The target, VIN3-like protein 2 from Arabidopsis thaliana: GGTESGLEHCVKIIRQLECSGHIDKNFAQDFLTWYSLRATSQEIRVVKDFIDTFIDDPMALAEQLIDTFDDRVSIKR

The starting antibody Fv: VH: EVQLQESGAELVRPGTSVKMSCKAAGYTFTDYYIGWVKQRPGHGLEWIGDISPEFDHANYNEKFKGKATLTADTSSSTAYMQLSSLTSEDSALYYCAREDKIIAGKLDYWGQGTLVTVSA VL: DIVMTQSPASLSASVGETVTITCRASENVYPYLTWYQQKQGKSPQLLVYNADELAEGVPSRFSGSGSGTQFSLKINSLQPEDFGSYYCQHSRGYTSTFGTGTKLEIK

Structure prediction before any mutation:
Amino acid sequence: GGTESGLEHCVKIIRQLECSGHIDKNFAQDFLTWYSLRATSQEIRVVKDFIDTFIDDPMALAEQLIDTFDDRVSIKR
Amino acid sequence: EVQLQESGAELVRPGTSVKMSCKAAGYTFTDYYIGWVKQRPGHGLEWIGDISPEFDHANYNEKFKGKATLTADTSSSTAYMQLSSLTSEDSALYYCAREDKIIAGKLDYWGQGTLVTVSA
Amino acid sequence: DIVMTQSPASLSASVGETVTITCRASENVYPYLTWYQQKQGKSPQLLVYNADELAEGVPSRFSGSGSGTQFSLKINSLQPEDFGSYYCQHSRGYTSTFGTGTKLEIK
């Protein structure tokens, strides 16, 4: 709704993974930029499903996000 | 609107420690990292490290590990840097800056700097 | 460690000239490259982030470019307020490093 709670929640989860060492700051930046600007509704649902499924296993969550989305979140280098 | 107010100048002796503060206003303190930057006359800018107040997690330039310690107090919206075992090489202007919550290293608002003078 | 080298170290130019400042990284840092301006006696100010994106309020006469290990800041039609020092910064990985700096002086 008017709170943008979905994006805010995703930002917090990704930053928590970064601060705990499971992803680096660059992947966090690339992922959040993609999530906010380019991700489709289906891709957003997949991200939310991964968060819900792996909420208690940050290593597994990070692995799934990287394995599934690394190619999509990369910008032209 | 966004403001970072740094503590006042310090005149200290070699071998001691100093702790400076960076008080944030005008935004949600826990939503952003705070970066710290050293500037000596003629030496440009040196990145010291940054800290996430929300997660109490700091990253350090290898050169400053053991020299600088970054902390934050979310209840007062204040970040701190302590410098230990001071030498004349530590005499410098020290800035804090707000780091963007998504774009790594993007220091968008800066404090006015804390001048540290280490004098025998 | 990624080493960031700027050239030239200093530059004299006249109002109205166009100048280019270069930043080289020892490794690929694209797009995690930021530019700052520091006027004498003032705190640094953000100019460009993500190699080529202008920060809010920055005049369009500034532009960033580059990829890989080589990046440039171009200032078209210099104004009196543009004189000062310029620093690049990479943010690849967990840490960050500033370039060596370029001092832009009035001729």

The site was largely helical, running from V11 to T33, with loop residues D24 and I75 to R77 also taking part. VH covered target K12, R15 and C19 and met K25 with the acidic D50 and E99. VL lay against target D24, N26, Q29, D30 and the end of the chain. Numbering is sequential along each chain and follows no antibody scheme, and binder residues are marked VH or VL. All structures and outcomes were computed, not measured by experiment.

The first variant, VL Y32Q with VL Y94R, appeared in the prediction to impair binding severely. VL Y32, in CDR-L1, had rested against target N26, Q29 and D30 and hydrogen-bonded to D30 and R77, while VL Y94, in CDR-L3, had covered D24. No reliable pose emerged without the two rings, and the damage could not be divided between the edits. The starting design remained the current lead.

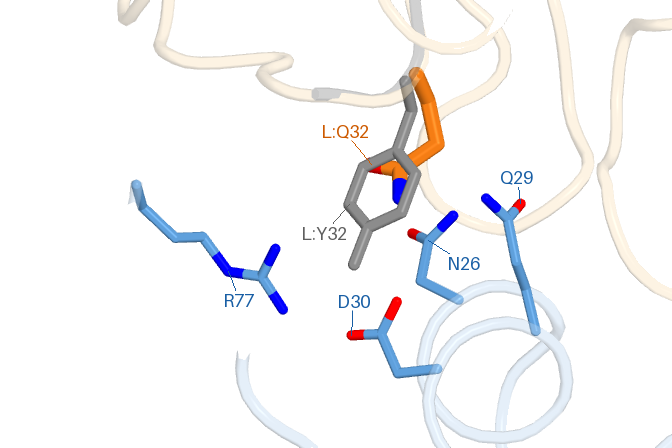
VL Y32Q laid onto the earlier pose near target N26, Q29, D30 and R77, with the old side chain gray, the new one orange and target residues blue. Throughout, dashed lines are the polar contacts of just the one model drawn; the discussion ignores those that don't recur across predictions.

Versus the current lead, VH Y32D with VL Y30G was predicted to bind about equally well. VH Y32, in CDR-H1, had only grazed target R15, and VL Y30, in CDR-L1, had leaned on K76 and R77. Neither replacement held a steady contact. Both rings therefore seemed dispensable, and the lead was unchanged.

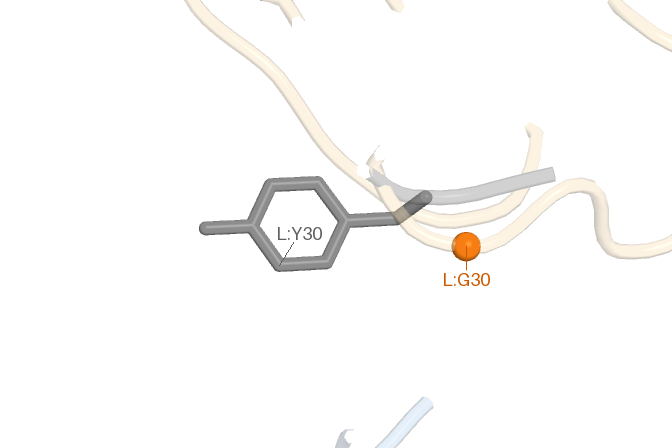
VL Y30G, with no target residue close enough to draw.

The computed reading of VL S91N was a probable loss in affinity, and the edit was dropped. Serine and asparagine at this CDR-L3 position both hydrogen-bonded to target N26 through the backbone, so the contacts did not explain the loss.

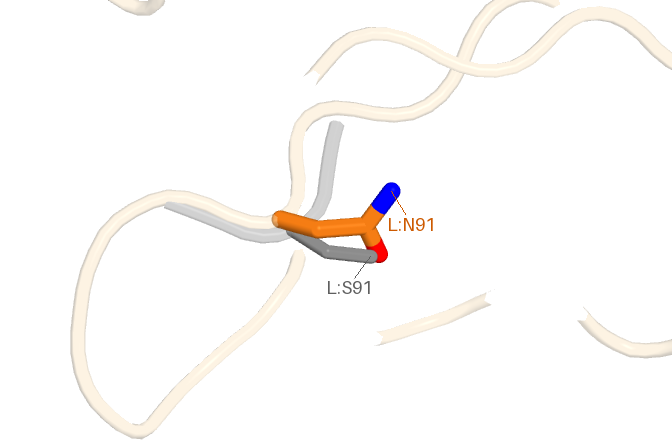
VL S91N, with no target residue near enough to show.

Next came VH Y32Q, and the predicted call was no real change in binding. Glutamine gave up the faint touch on target R15. Elsewhere, VL N28 and VL Y30 gained hydrogen bonds to R77, while VL G93 lost its bond to N26. VH position 32 again looked peripheral, and the edit was not kept.

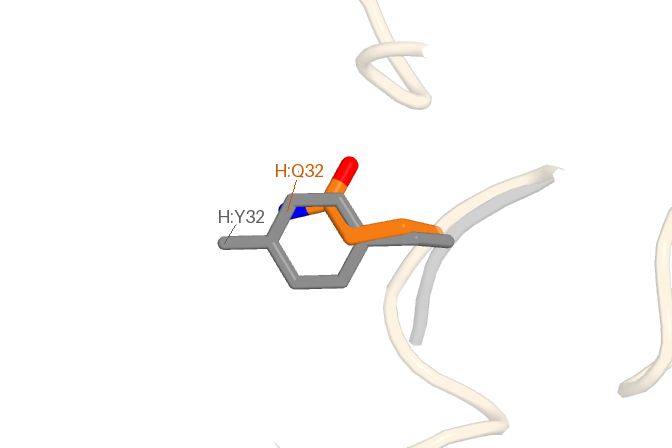
VH Y32Q, with no target residue within drawing range.

Given VH F55Y and VL G93Q, the binder was expected to bind the target worse. VH F55, in CDR-H2, had spread over target K12, R15, Q16 and C19. In the shifted pose, tyrosine reached only K12, and VH H57 no longer rested on C19. VL Q93, in CDR-L3, touched K25, N26 and Q29, where glycine had offered a backbone bond to N26. These additions apparently did not repay the lost coverage of the helix, and the pair was set aside.

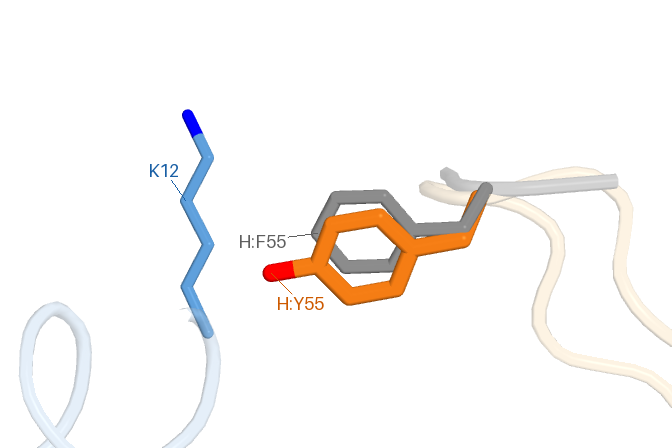
VH F55Y beside target K12.

For predicted binding, VH F55A with VL G93Y was highly detrimental. No dependable pose was found. Alanine could hardly cover the helix as phenylalanine had, and tyrosine may have crowded the turn near target N26. Either could have been responsible, and neither was retained.

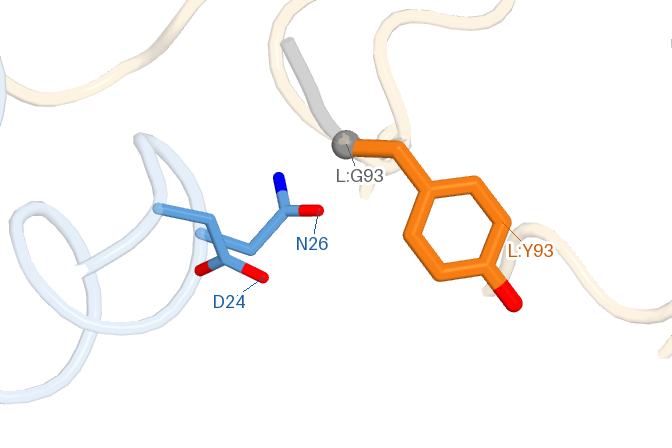
VL G93Y laid onto the earlier pose near target D24 and N26.

VL Y94S appeared to improve binding in the model. The ring that had lain on target D24 gave way to a serine hydrogen-bonded to the backbone of K25, and VL N28 settled against R77. A small hydroxyl side chain probably suited this spot because it could approach the target's main chain closely. This variant became the current lead.

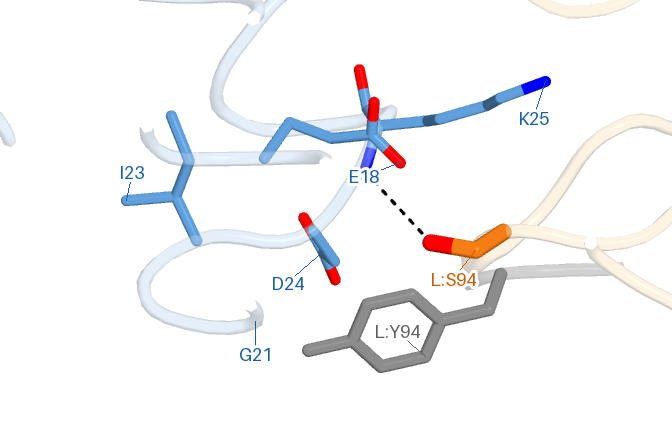
VL Y94S among target E18, G21, I23, D24 and K25.

Against that lead, VH I102V with VL Y32F was computed to bind far worse. VH position 102, in CDR-H3, moved from target L32 to V11. VL F32, lacking the hydroxyl, lost the hydrogen bonds to D30 and R77 and kept only Q29. The pose shifted, breaking the salt bridge from VH D50 to K25 and the bond from VH Y33 to E18. The hydroxyl may have helped hold the binder in register, although the valine could also have contributed. Both edits were discarded.

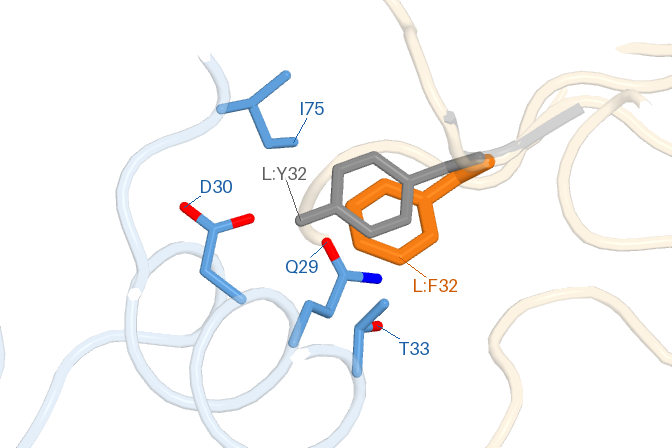
VL Y32F with target Q29, D30, T33 and I75.

The reading of VL S94R was a large predicted loss in affinity, so serine stayed. Arginine formed a salt bridge with target E18, bonded to the backbone of G21 and I23, and lay against G21 and D24, but gave up the bond to K25. Such attractive contacts did not account for the result. One possibility was that a long, positive side chain sat poorly so close to K25.

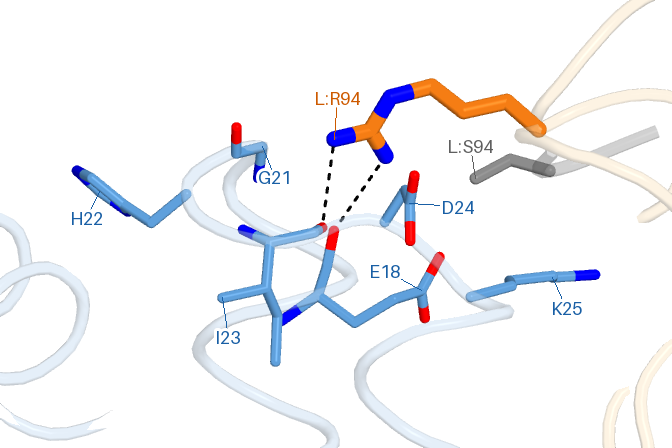
VL S94R among target E18, G21, H22, I23, D24 and K25.

For VH T30I with VL S91V, the predicted call was enhanced binding. VH position 30 only brushed target R15 before and after, and VL V91 kept the backbone bond to N26. The gains were nearby: VL G93 made backbone-to-backbone hydrogen bonds with K25 and N26, and VL S94 reached E18. CDR-L3 may have seated better, though neither edit could be credited alone. The pair was carried forward as the current lead.

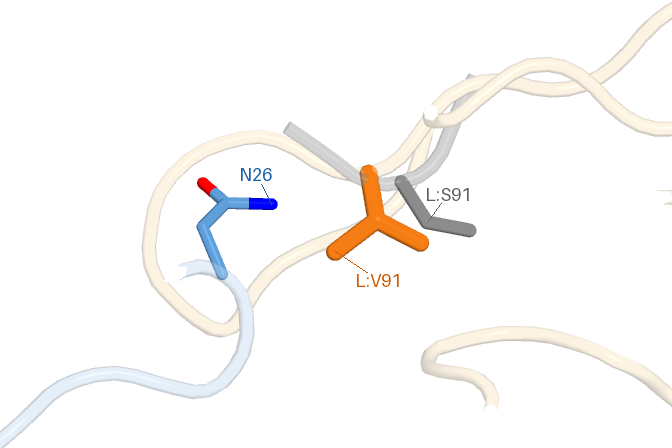
VL S91V beside target N26.

With VH K101F and VH A104V, both in CDR-H3, the binder was expected to bind worse. The lysine had skimmed target V11, R15 and L32, whereas phenylalanine skimmed only E18. Valine kept alanine's contact with K25 and backbone bond to Q29 and also pressed against Q29, while VH I103 lost its hold there. The added bulk may have displaced a neighbor, and the lead stood.

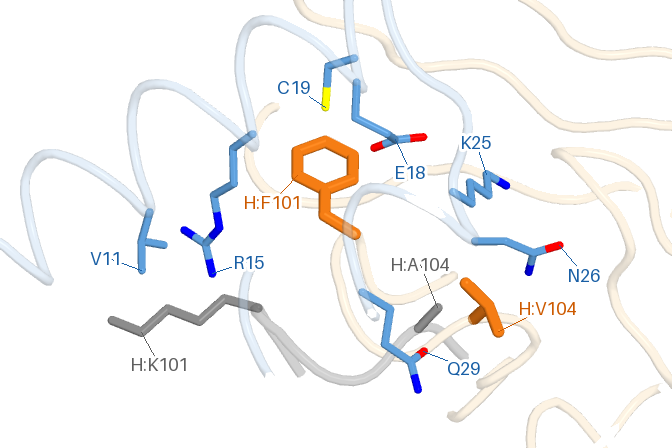
VH A104V and VH K101F with target V11, R15, E18, C19, K25, N26 and Q29.

For modelled binding, VH S52H with VL V91N was strongly beneficial. In CDR-H2, serine had scarcely reached target R15 and C19, and histidine now lay against both, plausibly filling a gap with its flat ring. VH Y33 gained packing on E18 and VH I102 on Q29, and a backbone bond to R15 passed from VH D31 to VH K101. VL N91 retained the backbone bond to N26, though VL G93 lost its newly gained main-chain pairing. Both edits entered the current lead.

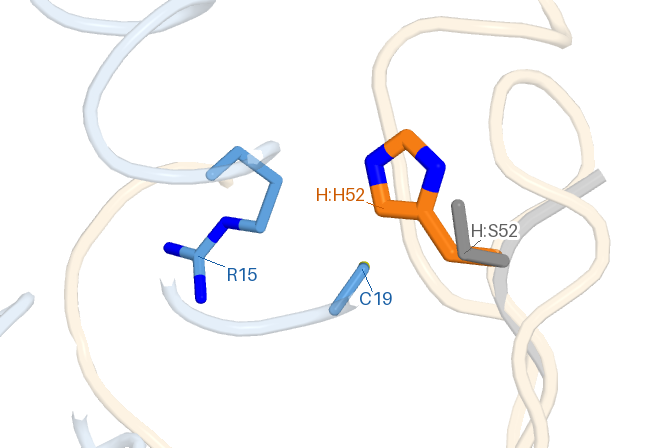
VH S52H beside target R15 and C19.

VH H52D with VL S94D appeared, by prediction, to impair binding greatly. The variant had no trustworthy pose and was rejected. It removed the ring from target R15 and C19 and replaced the serine bonded to K25 with a negative charge near E18 and D24. Lost packing and charge repulsion were both plausible causes.

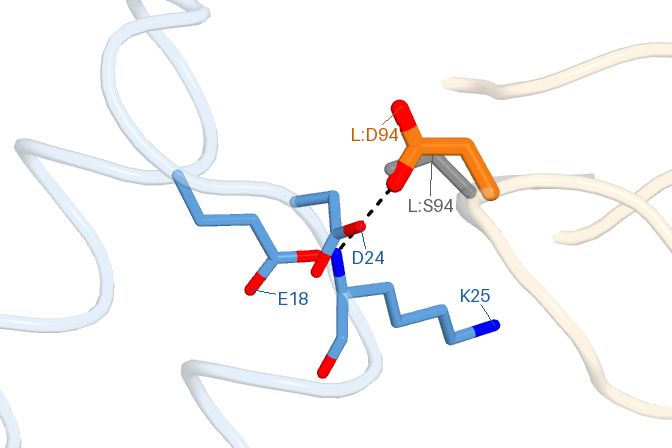
VL S94D near target E18, D24 and K25.

Compared with the current lead, VL Y32L with VL G93P was predicted to bind much worse. Leucine kept target Q29 but lost N26 and D30. Proline, which has no backbone NH and restricts a turn, touched K25 and Q29 and no longer bonded to N26. The salt bridge from VH E99 to K25 also disappeared, as did the contact of VH H52 with R15. The disruption thus crossed both chains, and neither edit was kept.

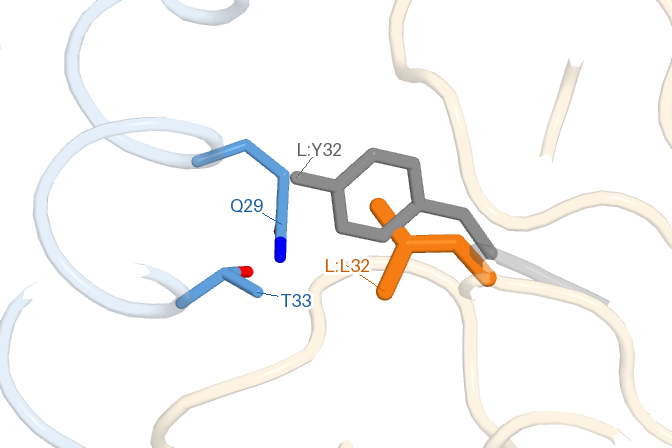
VL Y32L with target Q29 and T33.

The computed reading of VL N91S was probably no real difference in affinity, and asparagine stayed. The backbone bond to target N26 persisted, although VL S94 lost its bond to K25. Since asparagine was dispensable here and had been unfavorable in the starting design, VH S52H was the likelier source of the large gain they had shared.

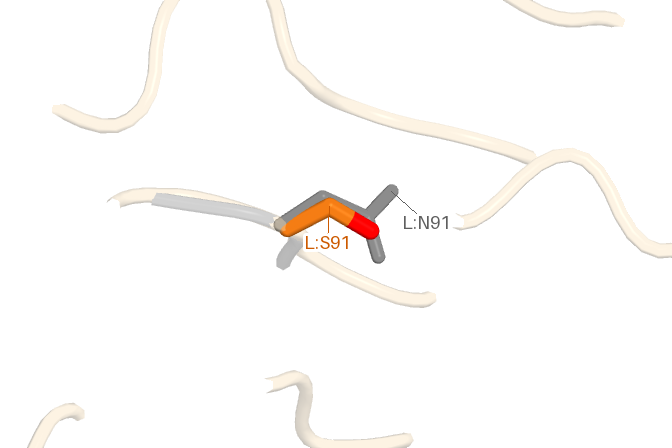
VL N91S, with no target residue close enough to appear.

For VH A104S with VL Y30R, the predicted call was essentially unchanged binding. Serine kept alanine's contacts and added hydrogen bonds to target R15 and the backbone of K25. However, VH Y33 and VH H52 came away from R15, and VL R30 lost the tyrosine's backbone bond to R77 without finding another partner. Gains and losses may have cancelled, and the lead was retained.

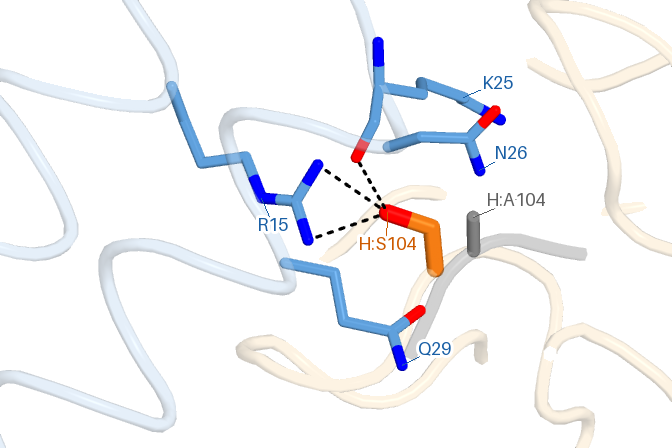
VH A104S with target R15, K25, N26 and Q29.

Given VH Y33D and VH E54Y, the binder was expected to bind less well. VH Y33, in CDR-H1, had rested on target R15, E18 and K25 and hydrogen-bonded to E18. Aspartate replaced this with salt bridges to R15 and K25. In CDR-H2, VH Y54 made no steady contact where glutamate had paired with K12, and VH H52 slipped off R15. The new charge pairs seemingly did not make up for these losses, and the edits were dropped.

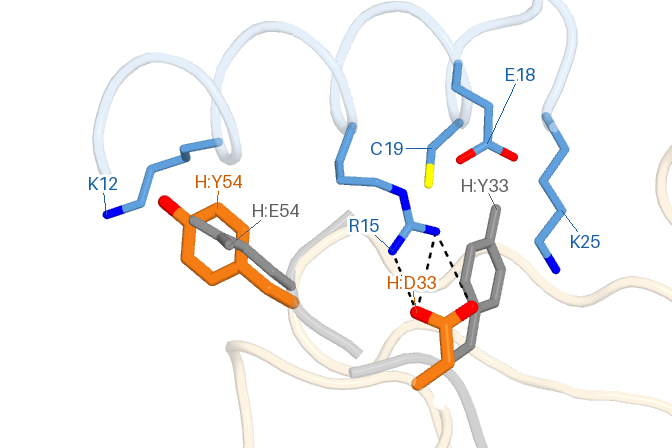
VH Y33D and VH E54Y with target K12, R15, E18, C19 and K25.

The best design carried VH T30I, VH S52H, VL S91N and VL Y94S. It had a confidently modelled interface and was predicted to bind far better than the start.

Its sequence: VH: EVQLQESGAELVRPGTSVKMSCKAAGYTFIDYYIGWVKQRPGHGLEWIGDIHPEFDHANYNEKFKGKATLTADTSSSTAYMQLSSLTSEDSALYYCAREDKIIAGKLDYWGQGTLVTVSA VL: DIVMTQSPASLSASVGETVTITCRASENVYPYLTWYQQKQGKSPQLLVYNADELAEGVPSRFSGSGSGTQFSLKINSLQPEDFGSYYCQHNRGSTSTFGTGTKLEIK

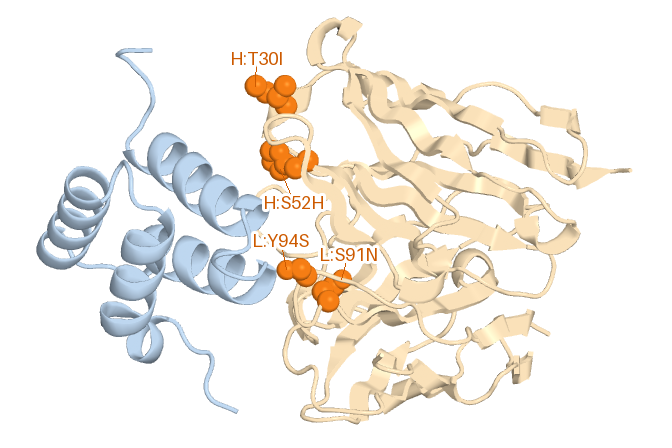
The final complex, with the target pale blue, the binder pale orange and the side chains that differ from the start as orange spheres.

Overall, the predictions favored rings against the target helix bearing R15, E18 and C19: tyrosine at VH 33, histidine at VH 52 and phenylalanine at VH 55. Acidic partners accompanied them, VH D50 and VH E99 for target K25, and VH D31 and VH E54 for K12. Around target Q29, D30 and L32, the favored designs kept VH I102 and VH I103 along with VL Y32, which offered both a ring and a hydroxyl. Near target K25 and N26, they had glycine at VL 93, serine at VL 94 and a small residue at VH 104. VH 32 and VL 30 seemed tolerant, and the preference at VL 91 depended on the rest of the design.

The predictions argued most directly against arginine at VL 94. With less certainty, because those edits came in pairs, they also disfavored aspartate there, replacing VL G93 or VL Y32, enlarging the CDR-H3 side chains, and trading the VH rings for small or acidic residues. A new salt bridge or hydrogen bond did not by itself signal a predicted gain, especially when existing packing was lost with it.